# A minibinder against an N-acetyltransferase from Candidatus Methanosuratincola

A phenylalanine on a β-strand offers its ring to the binder at this site, with valines and a proline nearby and charged residues around them. The target is an N-acetyltransferase from Candidatus Methanosuratincola, possibly a single domain of it, and the binder is a 63-residue helical miniprotein. Plausible as they may look, all structures and binding effects here are computed, and none is measured.

Target sequence: MEVVNTGKAFTIRLSPRSSAELAYHTEMDLIFLDSTYVPKKFRGKGVGSRLVEAAISHAKENGLRVVPVCPFAAEYFKKHPEHNGMLAQ

Starting binder: MIEKIYKAFLAEVKKNAGSMSLEELAEFYSALEEIRGAKDIEAYLNAISRYGKLRSEWRKKNQ

Folding the sequences together gives this model.
């Protein structure tokens, strides 16, 4: 599954009519992970985690620190403490 | 860095305050205080997540 960064969201095309999305914005040296949407049919398949991981890679490449505002992203960081160094705190 | 995050969220709350009930506004300010007062990463992530949940619910009501 390819993740596409639109400049406002990380997206994954799941079918001709379905996409998953992690909406974000940047402010100074922070990237805010604002909302996550995964269509119900595709939940539980690691799609949301793939979106968060793409955001983390983007942050690393661009010298940004992550603020996981959406509950899914916050939960991802709780479960993956190896990424704590990327958190804005 | 917490101060940058706090300031960004506070500005967002103030921008939208006119469409919040007093109870909602109090909940948002409480979440902001939790962020500033967090003593470890778990407390910090919980506070950020709480802010996110409050924002998501407020946005659903105001669509």
């Amino acid at each position: 599954m390819e993740v596409v960064n639109t400049g406002k969201a990380f997206t994954i095309r799941l079918s001709p009519r379905s996409s998953a999305e992690l909406a974000y914005h940047t402010e100074m040296d922070l990237i805010f992970l604002d909302s996550t949407y995964v269509p119900k049919k595709f939940r539980g398949k690691g799609v949301g985690s793939r979106l968060v991981e793409a955001a983390i890679s983007h942050a690393k490449e661009n010298g940004l620190r992550v603020v996981p505002v959406c509950p899914f992203a916050a939960e991802y960081f709780k479960k993956h403490p190896e990424h704590n160094g990327m958190l804005a705190q | 860095m917490i101060e940058k995050i706090y300031k960004a969220f506070l500005a967002e709350v103030k921008k939208n305050a006119g469409s919040m009930s007093l109870e909602e506004l109090a909940e948002f300010y409480s979440a902001l205080e939790e962020i500033r007062g967090a003593k470890d990463i778990e407390a910090y992530l919980n506070a950020i997540s709480r802010y996110g949940k409050l924002r998501s619910e407020w946005r659903k009501k105001n669509q």

The binder's helix 1 lies against that phenylalanine, F32, while its helix 3 runs past the target's V67, P68 and V69 and meets F77, K78 and the C-terminal loop. Each variant is made from the best design so far, which we call the template, and is compared with it.

## I2A, A8N, L45V and N46P

In the variant with I2A, A8N, L45V and N46P, binding is predicted to be far weaker than in the template. No reliable pose emerges. Originally, helix 1 sets I2 against the target's Q89 and A8 against F32, while helix 3 places L45 among the target's P68, F77, K78 and L87 and lets N46 hydrogen-bond to K78. Proline could disturb helix 3, but any of these substitutions might contribute.

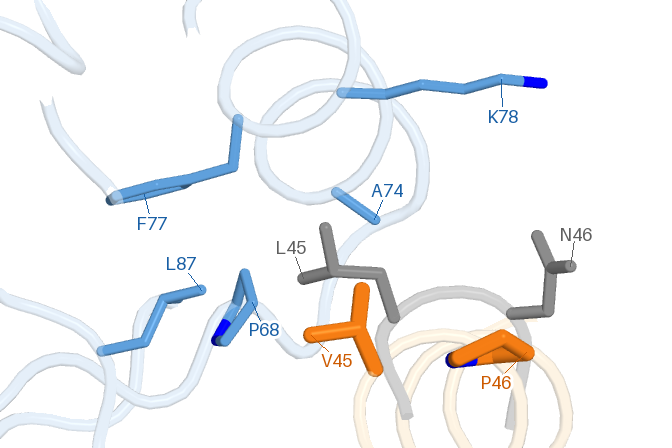
L45V and N46P near the target's P68, F77, K78 and L87, with old side chains gray, new ones orange and target residues blue. Dashes in these pictures mark polar contacts in a single prediction; the text follows the consensus of the predictions, so the two can differ.

## L45M

With L45M present, the binder's hold is expected to loosen greatly. Methionine is hydrophobic too, yet no dependable pose is found. The pocket formed by the target's P68, F77, K78 and L87 seems to favor leucine's compact branching over a longer, more flexible chain.

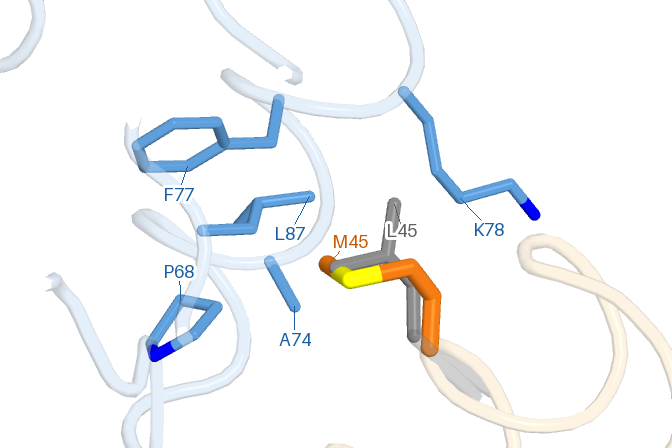
L45M beside the target's P68, A74, F77, K78 and L87.

## L45R

With L45R introduced, predicted affinity falls steeply. Again the binder cannot be placed with confidence. Arginine would bring a long, charged side chain into a largely nonpolar pocket next to the target's positive K78, so both shape and charge probably count against it.

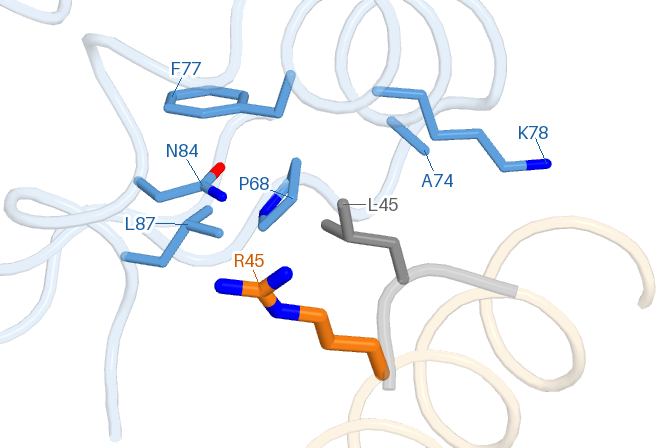
L45R with the target's F77, K78, N84 and L87.

## M1S, K4R, F9W and K53L

The variant combining M1S, K4R, F9W and K53L has a much lower computed affinity than the template. At the N-terminus, serine gives up methionine's contacts with the target's L30 and R65. In helix 1, R4 keeps the salt bridge to the target's D29 but leaves M28, and W9 still meets F32 and V69. In helix 3, L53 retains the target's P71. The binder's I5 and Y44 also lose packing against A88, and I41 against Q89, suggesting a general loosening that we cannot assign to one substitution.

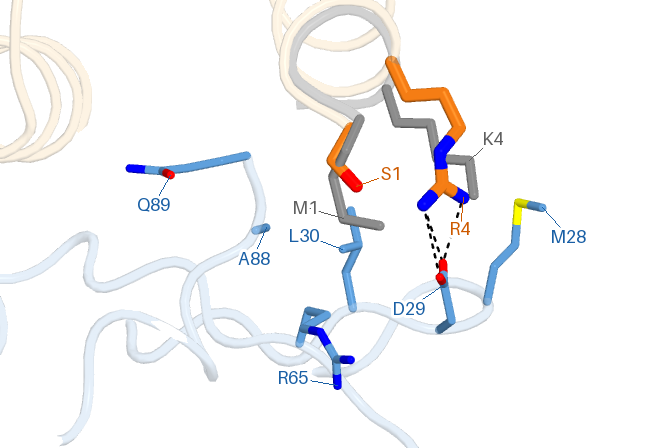
M1S and K4R near the target's M28, D29, L30, R65, A88 and Q89.

## I2L

As for I2L, predicted binding suffers. Both isomers rest against the target's Q89 from the start of helix 1, so the contacts do not explain the loss.

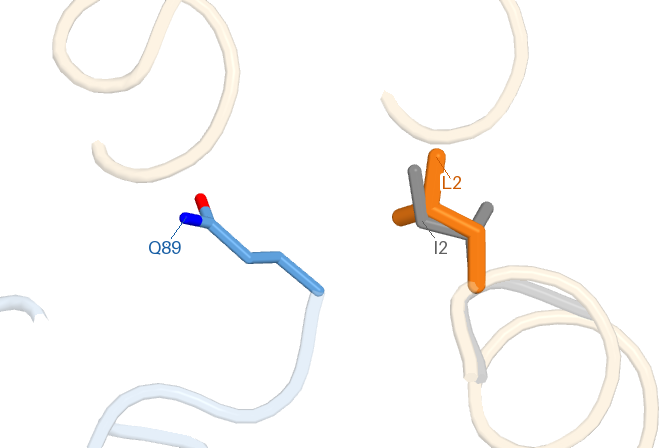
I2L next to the target's Q89.

## I41V, Y44L, L45Y and K53R

Introduced together into helix 3, I41V, Y44L, L45Y and K53R give a severely compromised predicted affinity. Y45 keeps leucine's partners, adds the target's A74 and hydrogen-bonds to the backbone of A74 and K78. However, V41 leaves the target's N84, L44 leaves A88, and R53 trades P71 for a position near the like-charged K78. The binder's N46 loses its hydrogen bond to K78, and I48 its contact with P68. Crowding and repulsion are both plausible, though neither is isolated.

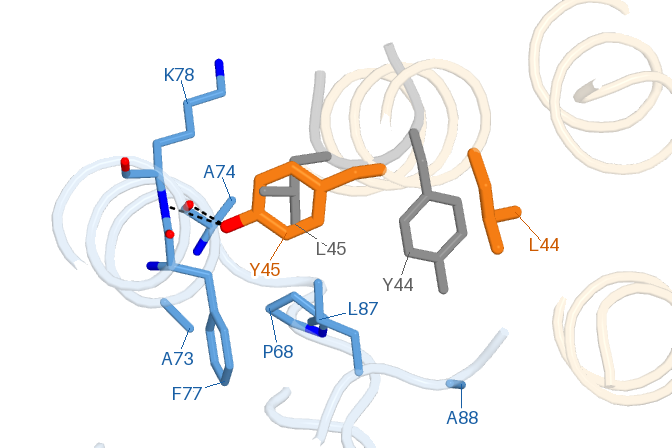
L45Y and Y44L among the target's P68, A74, F77, K78, L87 and A88.

## M1P

In the M1P variant, the modelled association is weaker than in the template. Methionine reaches from the N-terminal loop to the target's L30, R65, A88 and Q89, whereas proline touches only Q89. Its short ring presumably cannot cover the same surface. Farther off, the binder's K53 loses the target's P71.

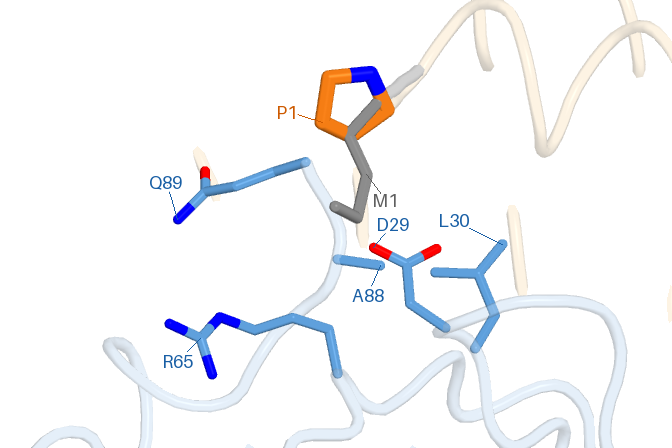
M1P near the target's L30, R65, A88 and Q89.

## G52L

With G52L in place, the binder's grip is expected to slacken drastically. This helix 3 glycine only grazes the target's V69, and with leucine no trustworthy pose remains. The helix probably passes too close to the target here to admit a bulky side chain, so a residue with little contact can still matter.

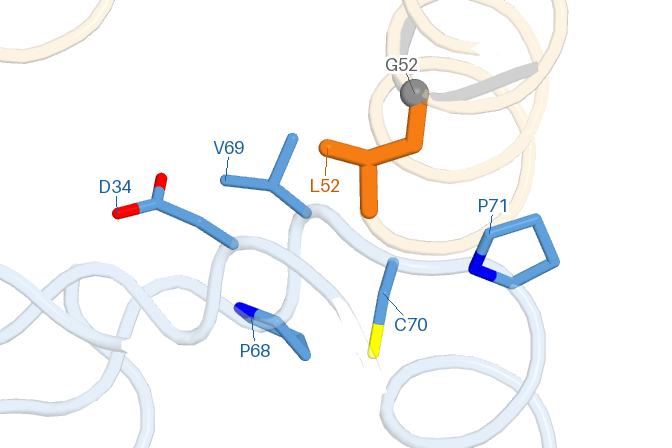
G52L, with the variant laid onto the earlier design's pose, beside the target's D34, P68, V69, C70 and P71.

## A8I

With A8I introduced, computed affinity rises. Alanine in helix 1 touches only the target's F32, while isoleucine also reaches E27 and M28, and the binder's K4 picks up the target's L30. The larger hydrophobic side chain appears to fill space that alanine leaves open. This variant becomes the template.

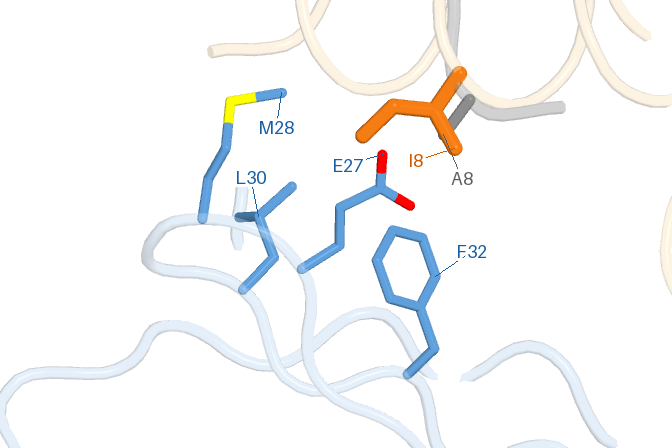
A8I against the target's E27, M28, L30 and F32.

## I48N

Variant I48N has a far lower predicted affinity than the template. Isoleucine, midway along helix 3, sits snugly on the target's V67, P68 and V69, and asparagine merely brushes them. The binder's K4 also loses packing with L30, and Y44 with A88. A polar amide is probably a poor match for this nonpolar patch.

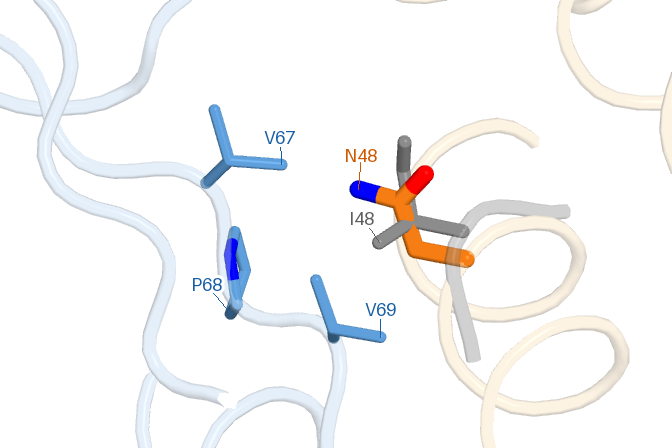
I48N over the target's V67, P68 and V69.

## K4D

In the case of K4D, modelled binding is essentially unaffected. Aspartate keeps the target's M28 but loses L30 and the salt bridge to D29. Since even charge reversal is tolerated, that bridge seems to contribute little, as often happens when water competes for the charges. The template keeps K4.

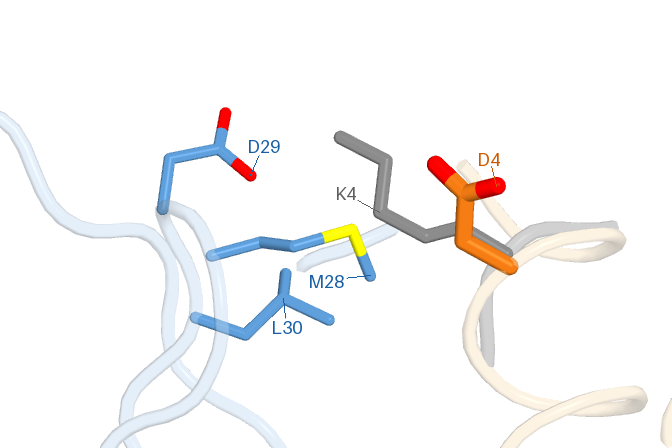
K4D beside the target's M28, D29 and L30.

## I8P

Introduced into helix 1, I8P leaves predicted affinity badly compromised. Proline still touches the target's E27 and F32 but not M28. The binder's K4 also loses M28 and I2 loses Q89, although F9 gains V67. Proline has no backbone NH to donate, and likely distorts the helix carrying these residues.

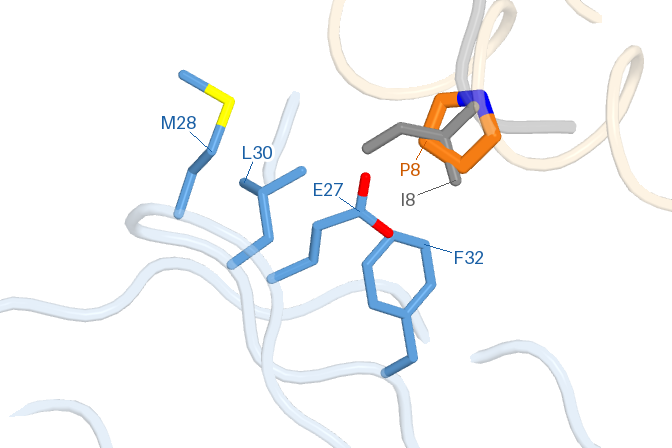
I8P near the target's E27, M28, L30 and F32.

## I5V, I8F, N46G and K53R

In the variant with I5V, I8F, N46G and K53R, the computed interaction is much weaker than in the template. In helix 1, V5 keeps the target's V67 but loses A88, and F8 exchanges M28 for H25. In helix 3, G46 cannot make asparagine's hydrogen bond to the target's K78, while R53 reaches P71, which lysine does not steadily touch in this template. Thinner packing and a helix-destabilizing glycine are both candidates, but their effects cannot be separated.

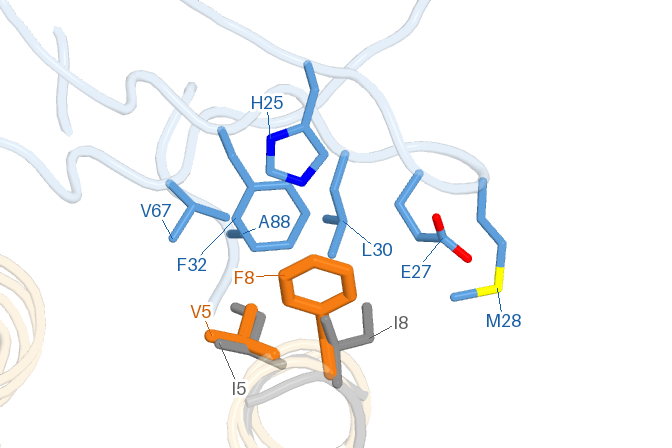
I8F and I5V with the target's H25, E27, M28, F32, V67 and A88.

## Y44F

With Y44F present, the binder's hold is expected to tighten. Removing the hydroxyl from this helix 3 ring sacrifices a hydrogen bond to the backbone of the target's A88, yet phenylalanine keeps A88 and Q89 and adds L87. The bond may not repay the cost of taking the hydroxyl out of water. F44 joins I8 in the template.

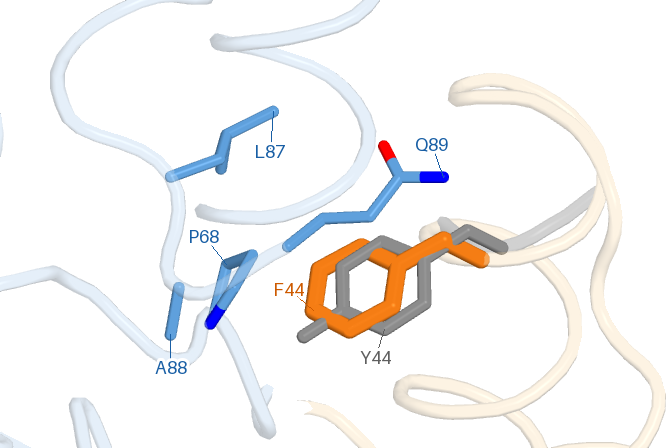
Y44F beside the target's P68, L87, A88 and Q89.

## I48A

With I48A introduced, predicted affinity drops sharply. Alanine loses the target's V67 and scarcely reaches P68 and V69. The binder's F9 gains V67 and V69, while F44 loses L87. A methyl group apparently leaves a gap that this template cannot make good.

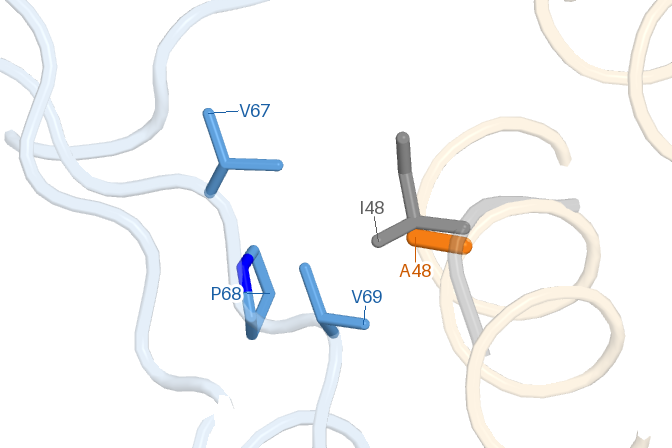
I48A above the target's V67, P68 and V69.

## F9L, A11R, I41V and S56D

The variant carrying F9L, A11R, I41V and S56D has a higher computed affinity than the template. In helix 1, L9 keeps the target's F32, and R11 forms a salt bridge with E27 where alanine had no steady partner. In helix 3, V41 keeps the target's N84 but loses Q89, and D56 comes just within reach of P71. The binder's Y51 gains V69, while F44 loses L87 and L45 loses P68. The new bridge is an attractive explanation, but no variant isolates it. All four substitutions pass into the template.

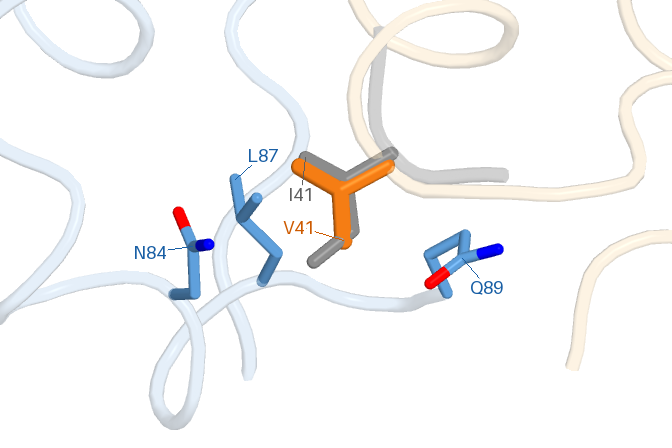
I41V near the target's N84, L87 and Q89.

## R55E

When it comes to R55E, predicted binding suffers. Arginine, late in helix 3, lies against the target's D34, forming a salt bridge and a hydrogen bond to its backbone. Glutamate only skims D34 and V69. Losing those bonds and bringing like charges together probably accounts for the decline.

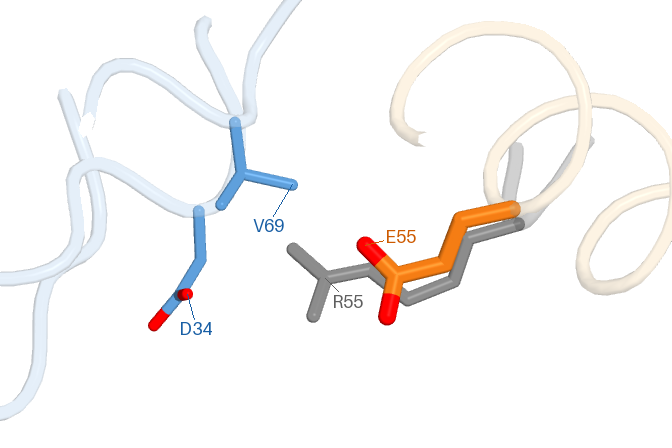
R55E beside the target's D34 and V69.

## K4R

Introduced on its own, K4R leaves modelled affinity about the same. Arginine preserves the salt bridge to the target's D29 but gives up M28 and L30. Together with K4D, this suggests a forgiving position. Lysine stays in the template.

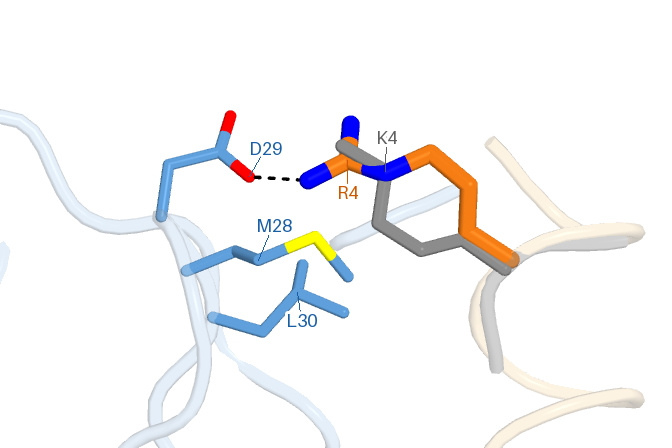
K4R near the target's M28, D29 and L30.

## I48A alongside L9, R11, V41 and D56

In this I48A variant, binding is predicted to be about as strong as in the template. Alanine keeps the target's V69 and loses V67 and P68, while the binder's F44 picks up P68. The same substitution was very costly earlier, so its effect depends on its surroundings. F44, and perhaps Y51 at the target's V69, may now compensate. The template retains I48.

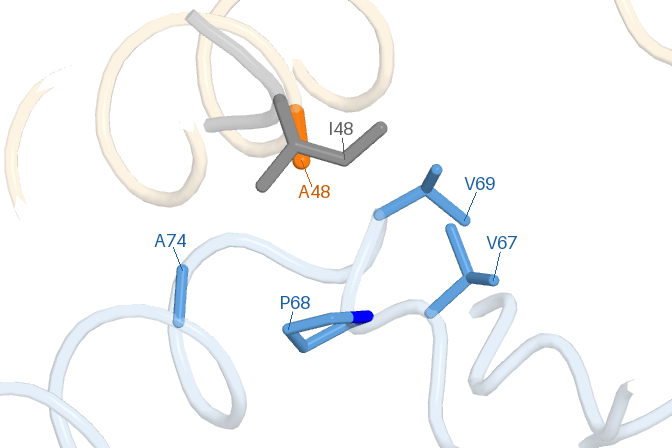
I48A with the target's V67, P68, V69 and A74.

## What the predictions favor

The best design carries A8I, F9L, A11R, I41V, Y44F and S56D. It is predicted to bind far better than the starting binder, with a confidently modelled interface.

Its sequence: MIEKIYKILLREVKKNAGSMSLEELAEFYSALEEIRGAKDVEAFLNAISRYGKLRDEWRKKNQ

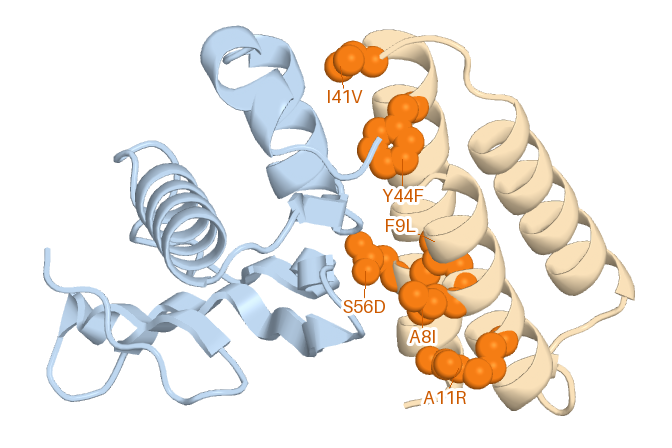
The whole final complex, with the target pale blue, the binder pale orange and side chains that differ from the start as orange spheres.

The predictions favor closely fitted hydrophobic side chains. On the binder's helix 3, that means leucine at 45 against the target's F77, K78 and L87, and phenylalanine at 44 by the C-terminal loop. Isoleucine at 48 suits the target's V67, P68 and V69, with alanine tolerated only in the final background. On helix 1, isoleucine at 8 covers the target's F32 alongside L9, and I5 meets V67 and A88. At the N-terminus, methionine at 1 is preferred to proline, and isoleucine at 2 to leucine.

Among the charges, the models favor binder arginine at 55 facing the target's D34. Arginine at 11 opposite E27 is promising but untested alone, and position 4 accepts either sign. They disfavor methionine or arginine at 45, asparagine at 48, proline at 8, glutamate at 55, and bulk in place of the glycine at 52.